# Fitting a minibinder to TerB

How does a small protein cover a greasy patch while satisfying the polar groups around it? On our target, the tellurite resistance protein TerB, helices present leucine, methionine and phenylalanine, while nearby loops offer charges and exposed backbone.

Target sequence: MEDTDLVASLIPAIEQQLESPETPFVKKTYERLMKDEETDEEDVLYMMAICLADESNRMFIDKRDFDIARYKELLDALPEIPQG

Starting binder, 93 residues: HLTPRQRARRRLAERFFDFFEPALLAMVADIMRELGIDPEKVPPETKERLRQILKREAVELAVKLLDDDEPATFTDFFLEIRAIMKEAVKRVF

Modelled complex:
């Protein structure tokens, strides 16, 4: 199988969420992380995609609904990466 | 037809699809580009046809994975729905 990076594949989803009125906390996290002038935008988007993947995995593993509050908590902890 | 458990799983899968639909549509657009199809030149009725296929396939797959007692992950879902939609794009075009 080709080298598929699932986390990177979710970056377009993060980019859409940056402009969504339903997920304003996503844009707030992006803006917070981008204030560090040494932080590359691609790294910010990748870290945020890790958070999205983590909660999406938990939804399927635990057989429950996507937990938006947990997703926000993961984003708020960045740049500390979720323990997977 | 459906049991109460099956209806609950379908409602969960439908909420999941609604939340991720923009991301899944972006995935379909990326598939089109890989196949040499310009998503911006696709007629609106064809885009809607693909959206309907995506919704049906994604909800059915999510129900299957959520209803199955065996472990499943979002990775499993994403890789499989991507494969399904790549074949669907090939059939449409």
């Amino acid at each position: 199988m080709e080298d598929t990076d699932l986390v990177a594949s979710l970056i377009p989803a993060i980019e859409q969420q940056l402009e969504s009125p339903e997920t304003p906390f996503v844009k707030k996290t992006y803006e917070r992380l981008m204030k560090d002038e040494e932080t590359d935008e691609e790294d910010v988007l990748y870290m945020m995609a890790i958070c999205l993947a983590d909660e999406s995995n938990r939804m399927f593993i635990d057989k429950r609904d996507f937990d938006i509050a947990r997703y926000k908590e993961l984003l708020d902890a960045l740049p500390e990466i979720p323990q997977g | 037809h459906l049991t109460p458990r099956q209806r609950a799983r379908r409602r969960l899968a439908e909420r999941f699809f609604d939340f991720f639909e923009p991301a899944l549509l972006a995935m379909v657009a990326d598939i089109m580009r890989e196949l040499g199809i310009d998503p911006e030149k696709v007629p609106p009725e064809t885009k809607e046809r693909l959206r309907q296929i995506l919704k049906r396939e994604a909800v059915e797959l999510a129900v299957k994975l959520l209803d199955d007692d065996e472990p499943a992950t979002f990775t499993d879902f994403f890789l499989e729905i991507r494969a399904i939609m790549k074949e669907a794009v090939k059939r449409v075009f």

At the outset, binder Phe16, Leu65, Leu66, Phe74 and Phe77 surround target Phe60, and several hydrogen bonds reach target Lys63. We compare each variant with the best design so far, the baseline. Every structure and outcome here comes from computation rather than measurement.

## 1. R15L

R15L is expected to leave the complex about as strong as before. Arg15, on the binder's first helix, forms a salt bridge with target Asp65, whereas leucine finds no lasting partner. The bridge seems dispensable, but with nothing gained we keep the starting design.

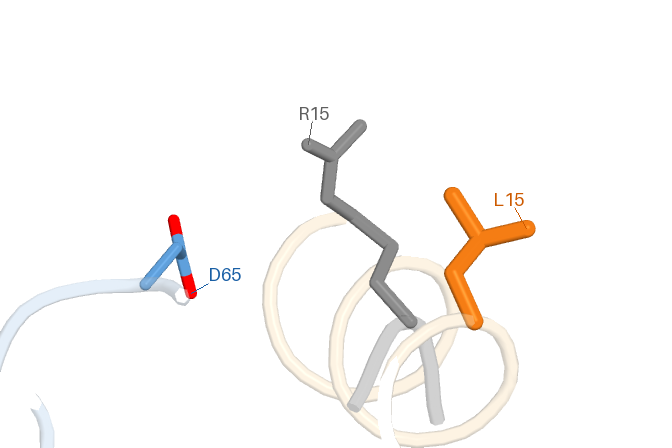
R15L beside target Asp65, with the old side chain gray, the new one orange and the target blue. Throughout, dashed lines are the polar contacts of just the one model drawn; a bond that most other predictions lack is treated as absent in the text.

## 2. T75R and F78M

Under T75R and F78M, predicted binding is far better. On the binder's third helix, Thr75 touches target Leu6 and makes a backbone hydrogen bond to Asn57. Arg75 instead reaches the target's acidic N-terminus, bonding to the Met1 backbone, lying against Glu2 and pairing with Asp3. Binder Met78 keeps phenylalanine's contact with target Leu6 but loses Ser9. Charge pairing is a plausible explanation, though the swaps arrive together. Both enter the baseline.

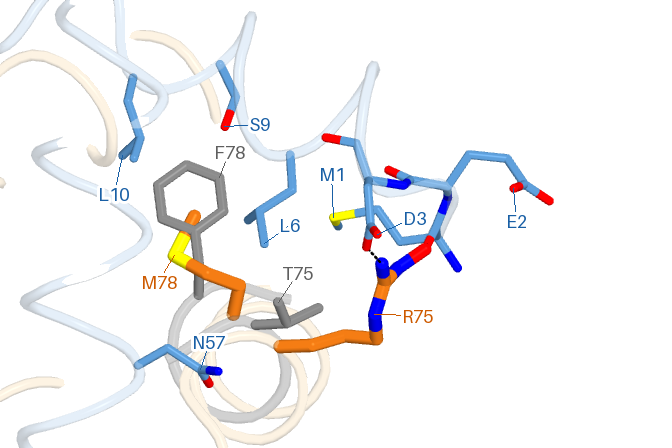
T75R and F78M with target Met1, Glu2, Asp3, Leu6, Ser9 and Asn57.

## 3. F19M, F20Y and F74S

Introducing F19M, F20Y and F74S is predicted to lower binding sharply. Binder Phe74 spans target Leu6, Leu10, Ser56, Asn57 and Phe60; serine adds a hydrogen bond to Asn57 but abandons both leucines. Binder Met19 retains only target Phe66, and binder Tyr20 trades target Leu52 for a hydrogen bond to Ser56. The new polar bonds probably cannot repay the lost packing.

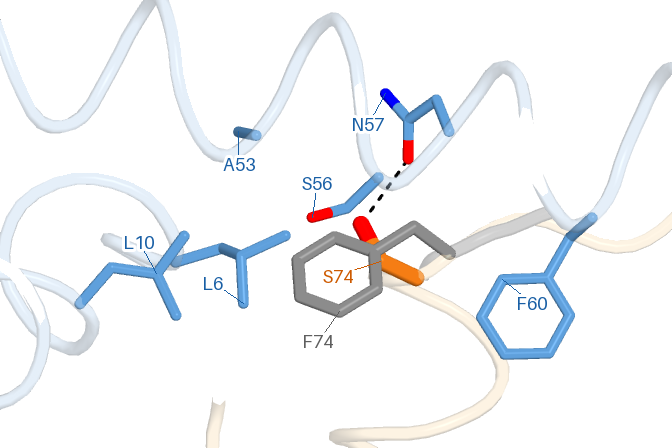
F74S among target Leu6, Leu10, Ser56, Asn57 and Phe60.

## 4. M78N

In the model, M78N renders the binder less sticky toward TerB. Both side chains rest against target Leu6, so the difference is probably chemical: a polar amide suits a leucine neighbor less well than methionine does. Met78 stays.

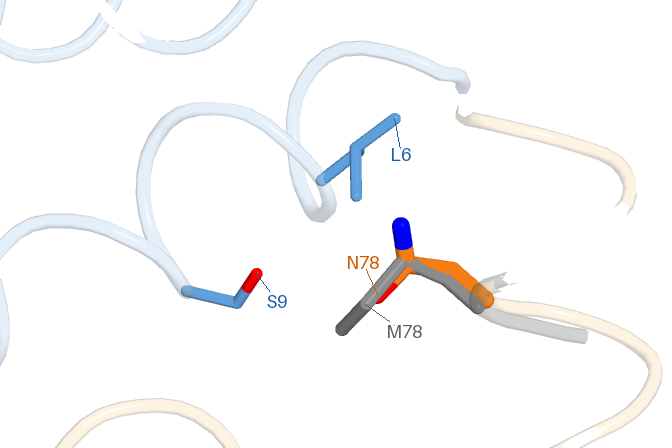
M78N beside target Leu6 and Ser9.

## 5. F19I and R75G

Under F19I and R75G, the computed interface becomes weaker. Binder Phe19 touches target Gln17, Thr23, Phe66 and Ile68, while isoleucine reaches only Phe66. Binder Gly75 has no side chain to pair with target Asp3. This step alone cannot tell us which loss matters.

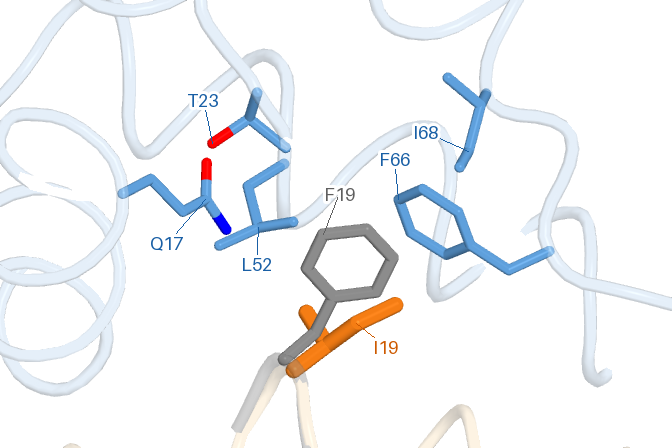
F19I with target Gln17, Thr23, Phe66 and Ile68.

## 6. A26S, L66F and R75I

We expect A26S, L66F and R75I to weaken the complex greatly. Binder Ser26 settles against target Pro12. On the binder's second helix, the new phenylalanine keeps target Phe60 but loses Met59 and Lys63. Binder Ile75 touches target Leu6 and forfeits the Asp3 salt bridge, a likely part of the cost.

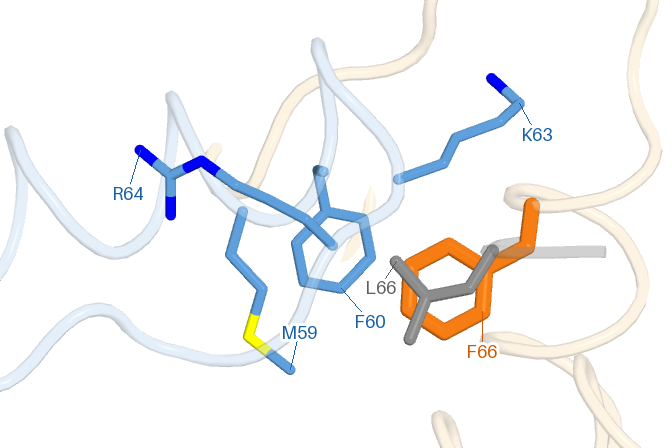
L66F beside target Met59, Phe60, Lys63 and Arg64.

## 7. T73I, F74Y and R75K

With T73I, F74Y and R75K, modelled binding is far worse. No reliable arrangement of the complex emerges, so we have only the old contacts. Binder Thr73, in a loop, merely grazes TerB, while Phe74 and Arg75 are closely engaged. An added hydroxyl may crowd the site, or lysine may not reproduce arginine's bonding.

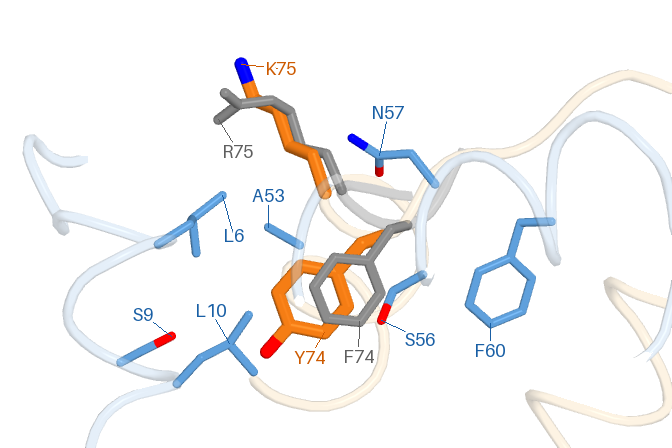
F74Y and R75K with target Leu6, Leu10, Asn57 and Phe60.

## 8. A23L, A26M and F77W

Introducing A23L, A26M and F77W lowers predicted binding steeply, and the binder's placement becomes uncertain. In the baseline, binder Ala23 meets target Leu10, Ala26 lies near target Pro12, and Phe77 leans on target Phe60. Every swap adds bulk, so crowding is a reasonable guess.

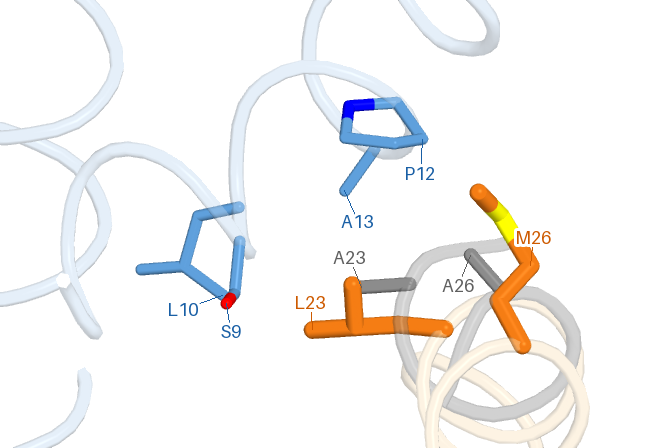
A23L and A26M with target Ser9, Leu10, Pro12 and Ala13.

## 9. F19M, F74W and M78S

F19M, F74W and M78S render the binder much less sticky in the prediction, with no trustworthy docking. Tryptophan may be too large for the space binder Phe74 fills, and serine removes a greasy partner for target Leu6. We cannot separate these effects from F19M.

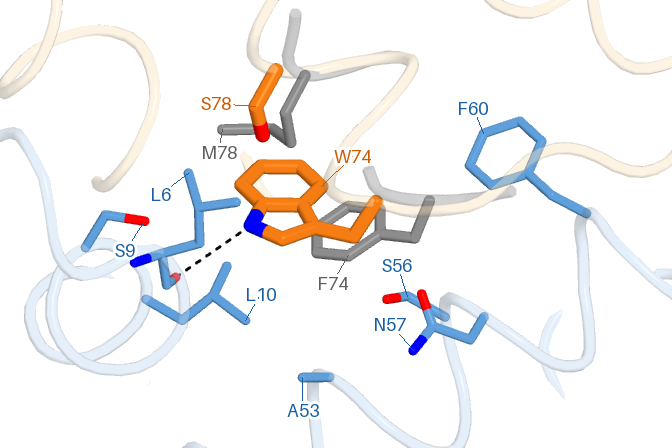
F74W and M78S with target Leu6, Ser9, Leu10 and Phe60.

## 10. F19V, D68L and F74Y

Under F19V, D68L and F74Y, the modelled interface becomes far weaker, and its new contacts cannot be read reliably. Binder Asp68 normally makes a backbone hydrogen bond to target Lys63, and valine offers less reach than binder Phe19. Tyrosine at 74 again accompanies a large loss, though never alone.

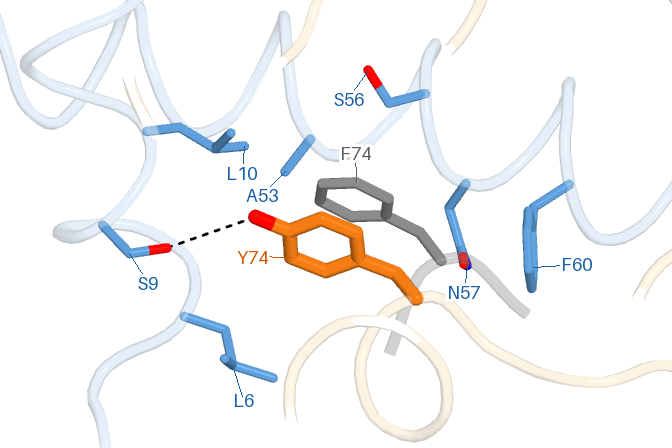
F74Y among target Leu6, Leu10, Ala53, Ser56 and Phe60.

## 11. F19I, F20L and L79E

F19I, F20L and L79E are expected to strengthen the complex greatly. Yet binder Ile19 keeps only target Phe66, Leu20 just brushes target Leu10 and Ser56, and Glu79 largely releases target Met1. Elsewhere, binder Phe16, Ala26 and Arg75 gain contact with target Ser56, Pro12 and Leu6, respectively. Smaller side chains may let the helices seat better, although the contacts do not fully explain the gain. All three swaps join the baseline, which also points suspicion at R75G in step 5.

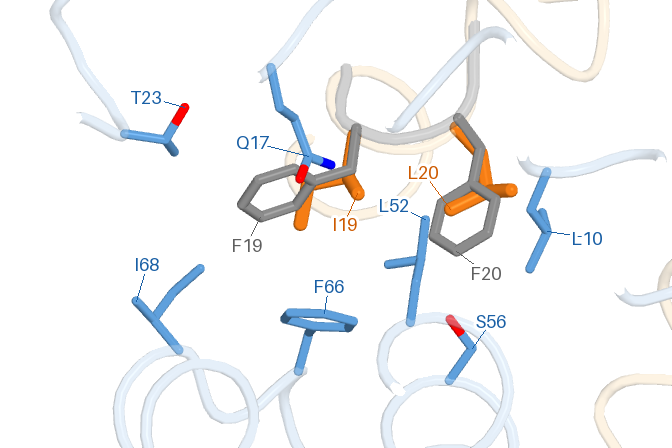
F19I and F20L with target Leu10, Leu52, Ser56, Phe66 and Ile68.

## 12. T3S, R49I and D68S

Under T3S, R49I and D68S, predicted binding is essentially unaffected. Binder positions 3 and 49 make no lasting contact before or after. Ser68 preserves the hydrogen bond to target Lys63, as befits an interaction made through backbone. The baseline stands.

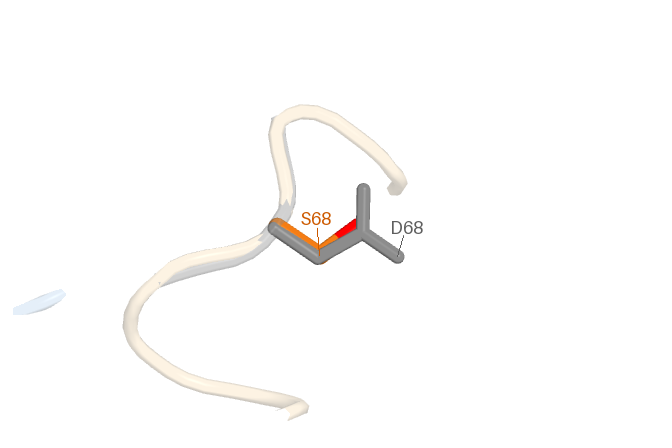
D68S, with no target residue near enough to draw.

## 13. A23K, P71I and F77W

Introducing A23K, P71I and F77W is predicted to lower binding severely, leaving no dependable pose. Lysine puts length and charge where binder Ala23 meets target Leu10, plausibly a poor match. Replacing binder Pro71, near target Lys63, may alter its loop, and tryptophan may crowd target Phe60.

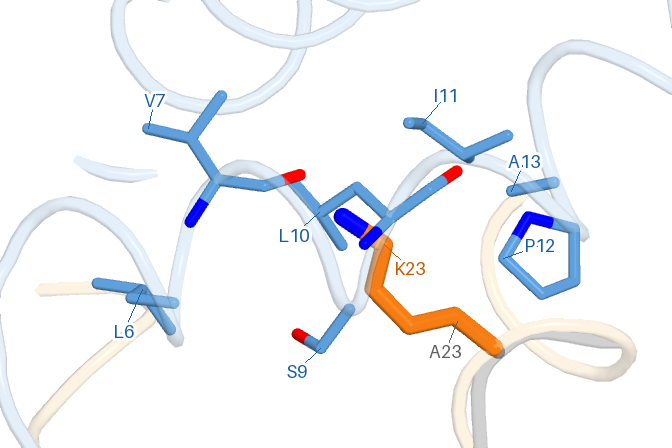
A23K laid onto the earlier design's pose, near target Leu6, Ser9, Leu10 and Ala13.

## 14. A72L and F74V

By computation, A72L and F74V make the binder far less sticky. Binder position 72 only skims TerB either way. Val74 holds target Ser56, Asn57 and Phe60 but falls short of Leu6, Leu10 and Ala53. The missing ring is the likelier cause, since it bridges two target helices.

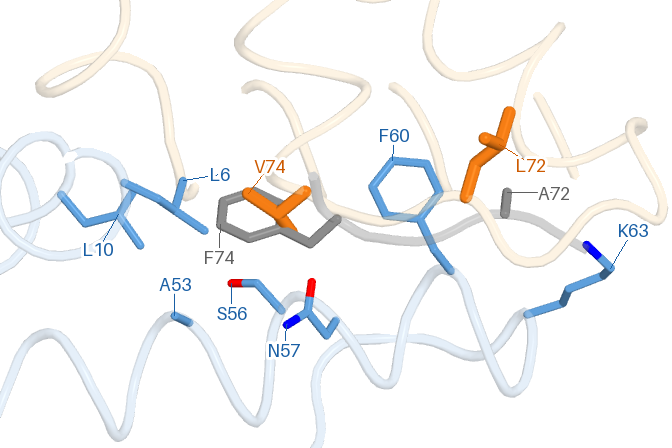
F74V and A72L with target Leu6, Leu10, Ala53, Phe60 and Lys63.

## 15. L12G

Under L12G, the predicted interface becomes stronger. Leu12, on the binder's first helix, presses a hydrocarbon against charged target Asp65. Glycine nearly removes that contact, and binder Arg9 gains a salt bridge to the same aspartate. Clearing space apparently admits a better partner, and L12G joins the baseline.

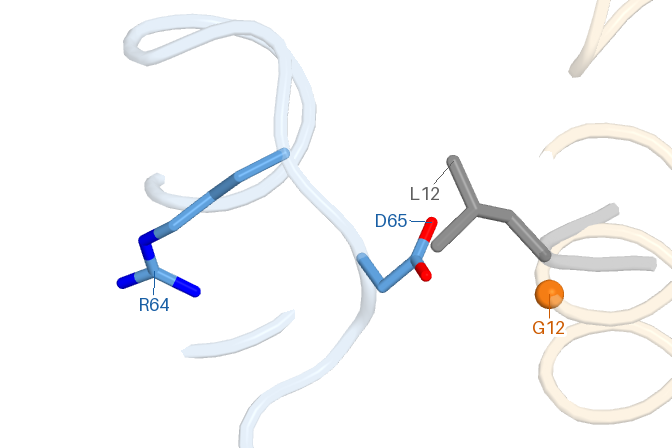
L12G beside target Arg64 and Asp65.

## 16. L65W

L65W is expected to leave the complex's strength about unchanged. Like leucine, tryptophan lies against target Phe60 and bonds through its backbone to Lys63. Binder Asp68 exchanges its hydrogen bond to that lysine for a salt bridge, while Arg75 loses its bond to target Met1. The bulk seems tolerated, but we keep leucine.

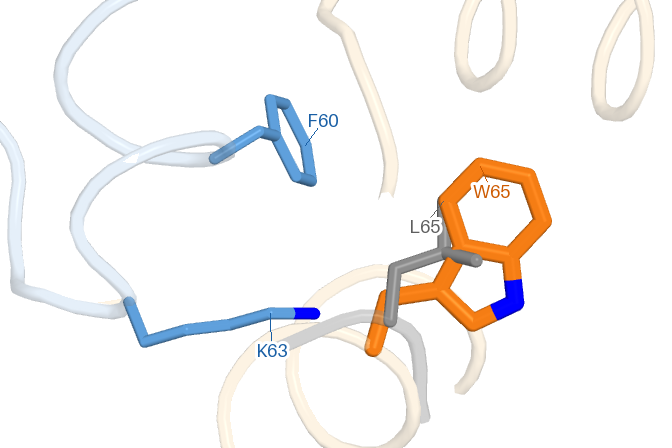
L65W beside target Phe60 and Lys63.

## 17. F16R

With F16R, computed binding is far worse. Binder Phe16 nestles among target Ser56, Met59, Phe60 and Phe66. Arginine keeps only Met59, and binder Arg9 loses its bridge to target Asp65. This largely nonpolar patch appears to prefer a ring to a charge, so Phe16 stays.

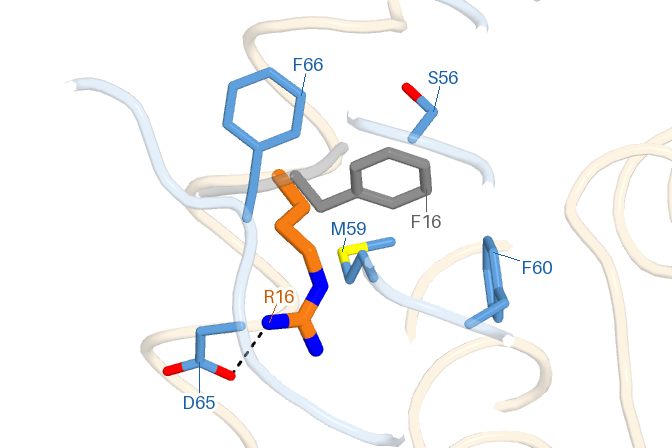
F16R among target Ser56, Met59, Phe60, Asp65 and Phe66.

## What TerB asks of a binder

The best design is that of step 15, carrying L12G, F19I, F20L, T75R, F78M and L79E. It is predicted to bind far better than the start, with a confidently modelled interface.

Final sequence: HLTPRQRARRRGAERFFDILEPALLAMVADIMRELGIDPEKVPPETKERLRQILKREAVELAVKLLDDDEPATFRDFMEEIRAIMKEAVKRVF

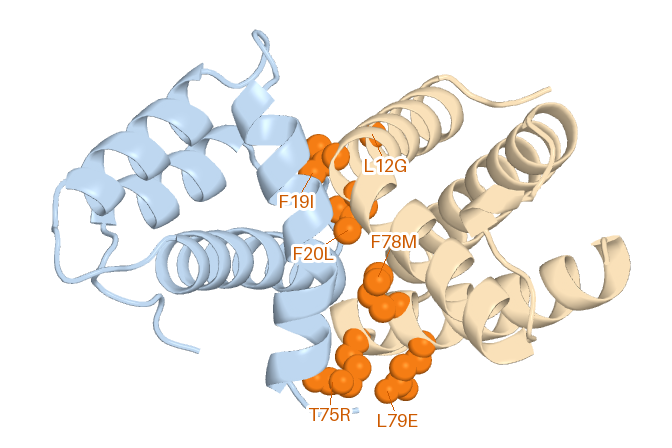
The whole final complex, with TerB pale blue, the binder pale orange and side chains that differ from the start as orange spheres.

The predictions favor a nonpolar core around target Phe60, built from binder Phe16 and Phe74 and supported by Leu65, Leu66 and Phe77, with Met78 covering target Leu6. At the rim, they favor binder Arg75 against target Asp3, room for binder Arg9 to reach target Asp65, and backbone hydrogen bonds to target Lys63. Smaller aliphatic residues at binder positions 19 and 20 do well, at least alongside Glu79.

They disfavor arginine at binder position 16 and asparagine at 78, each tested alone. From combined swaps, they also caution against replacing Phe74 or Arg75 and against enlarging Ala23 or Phe77.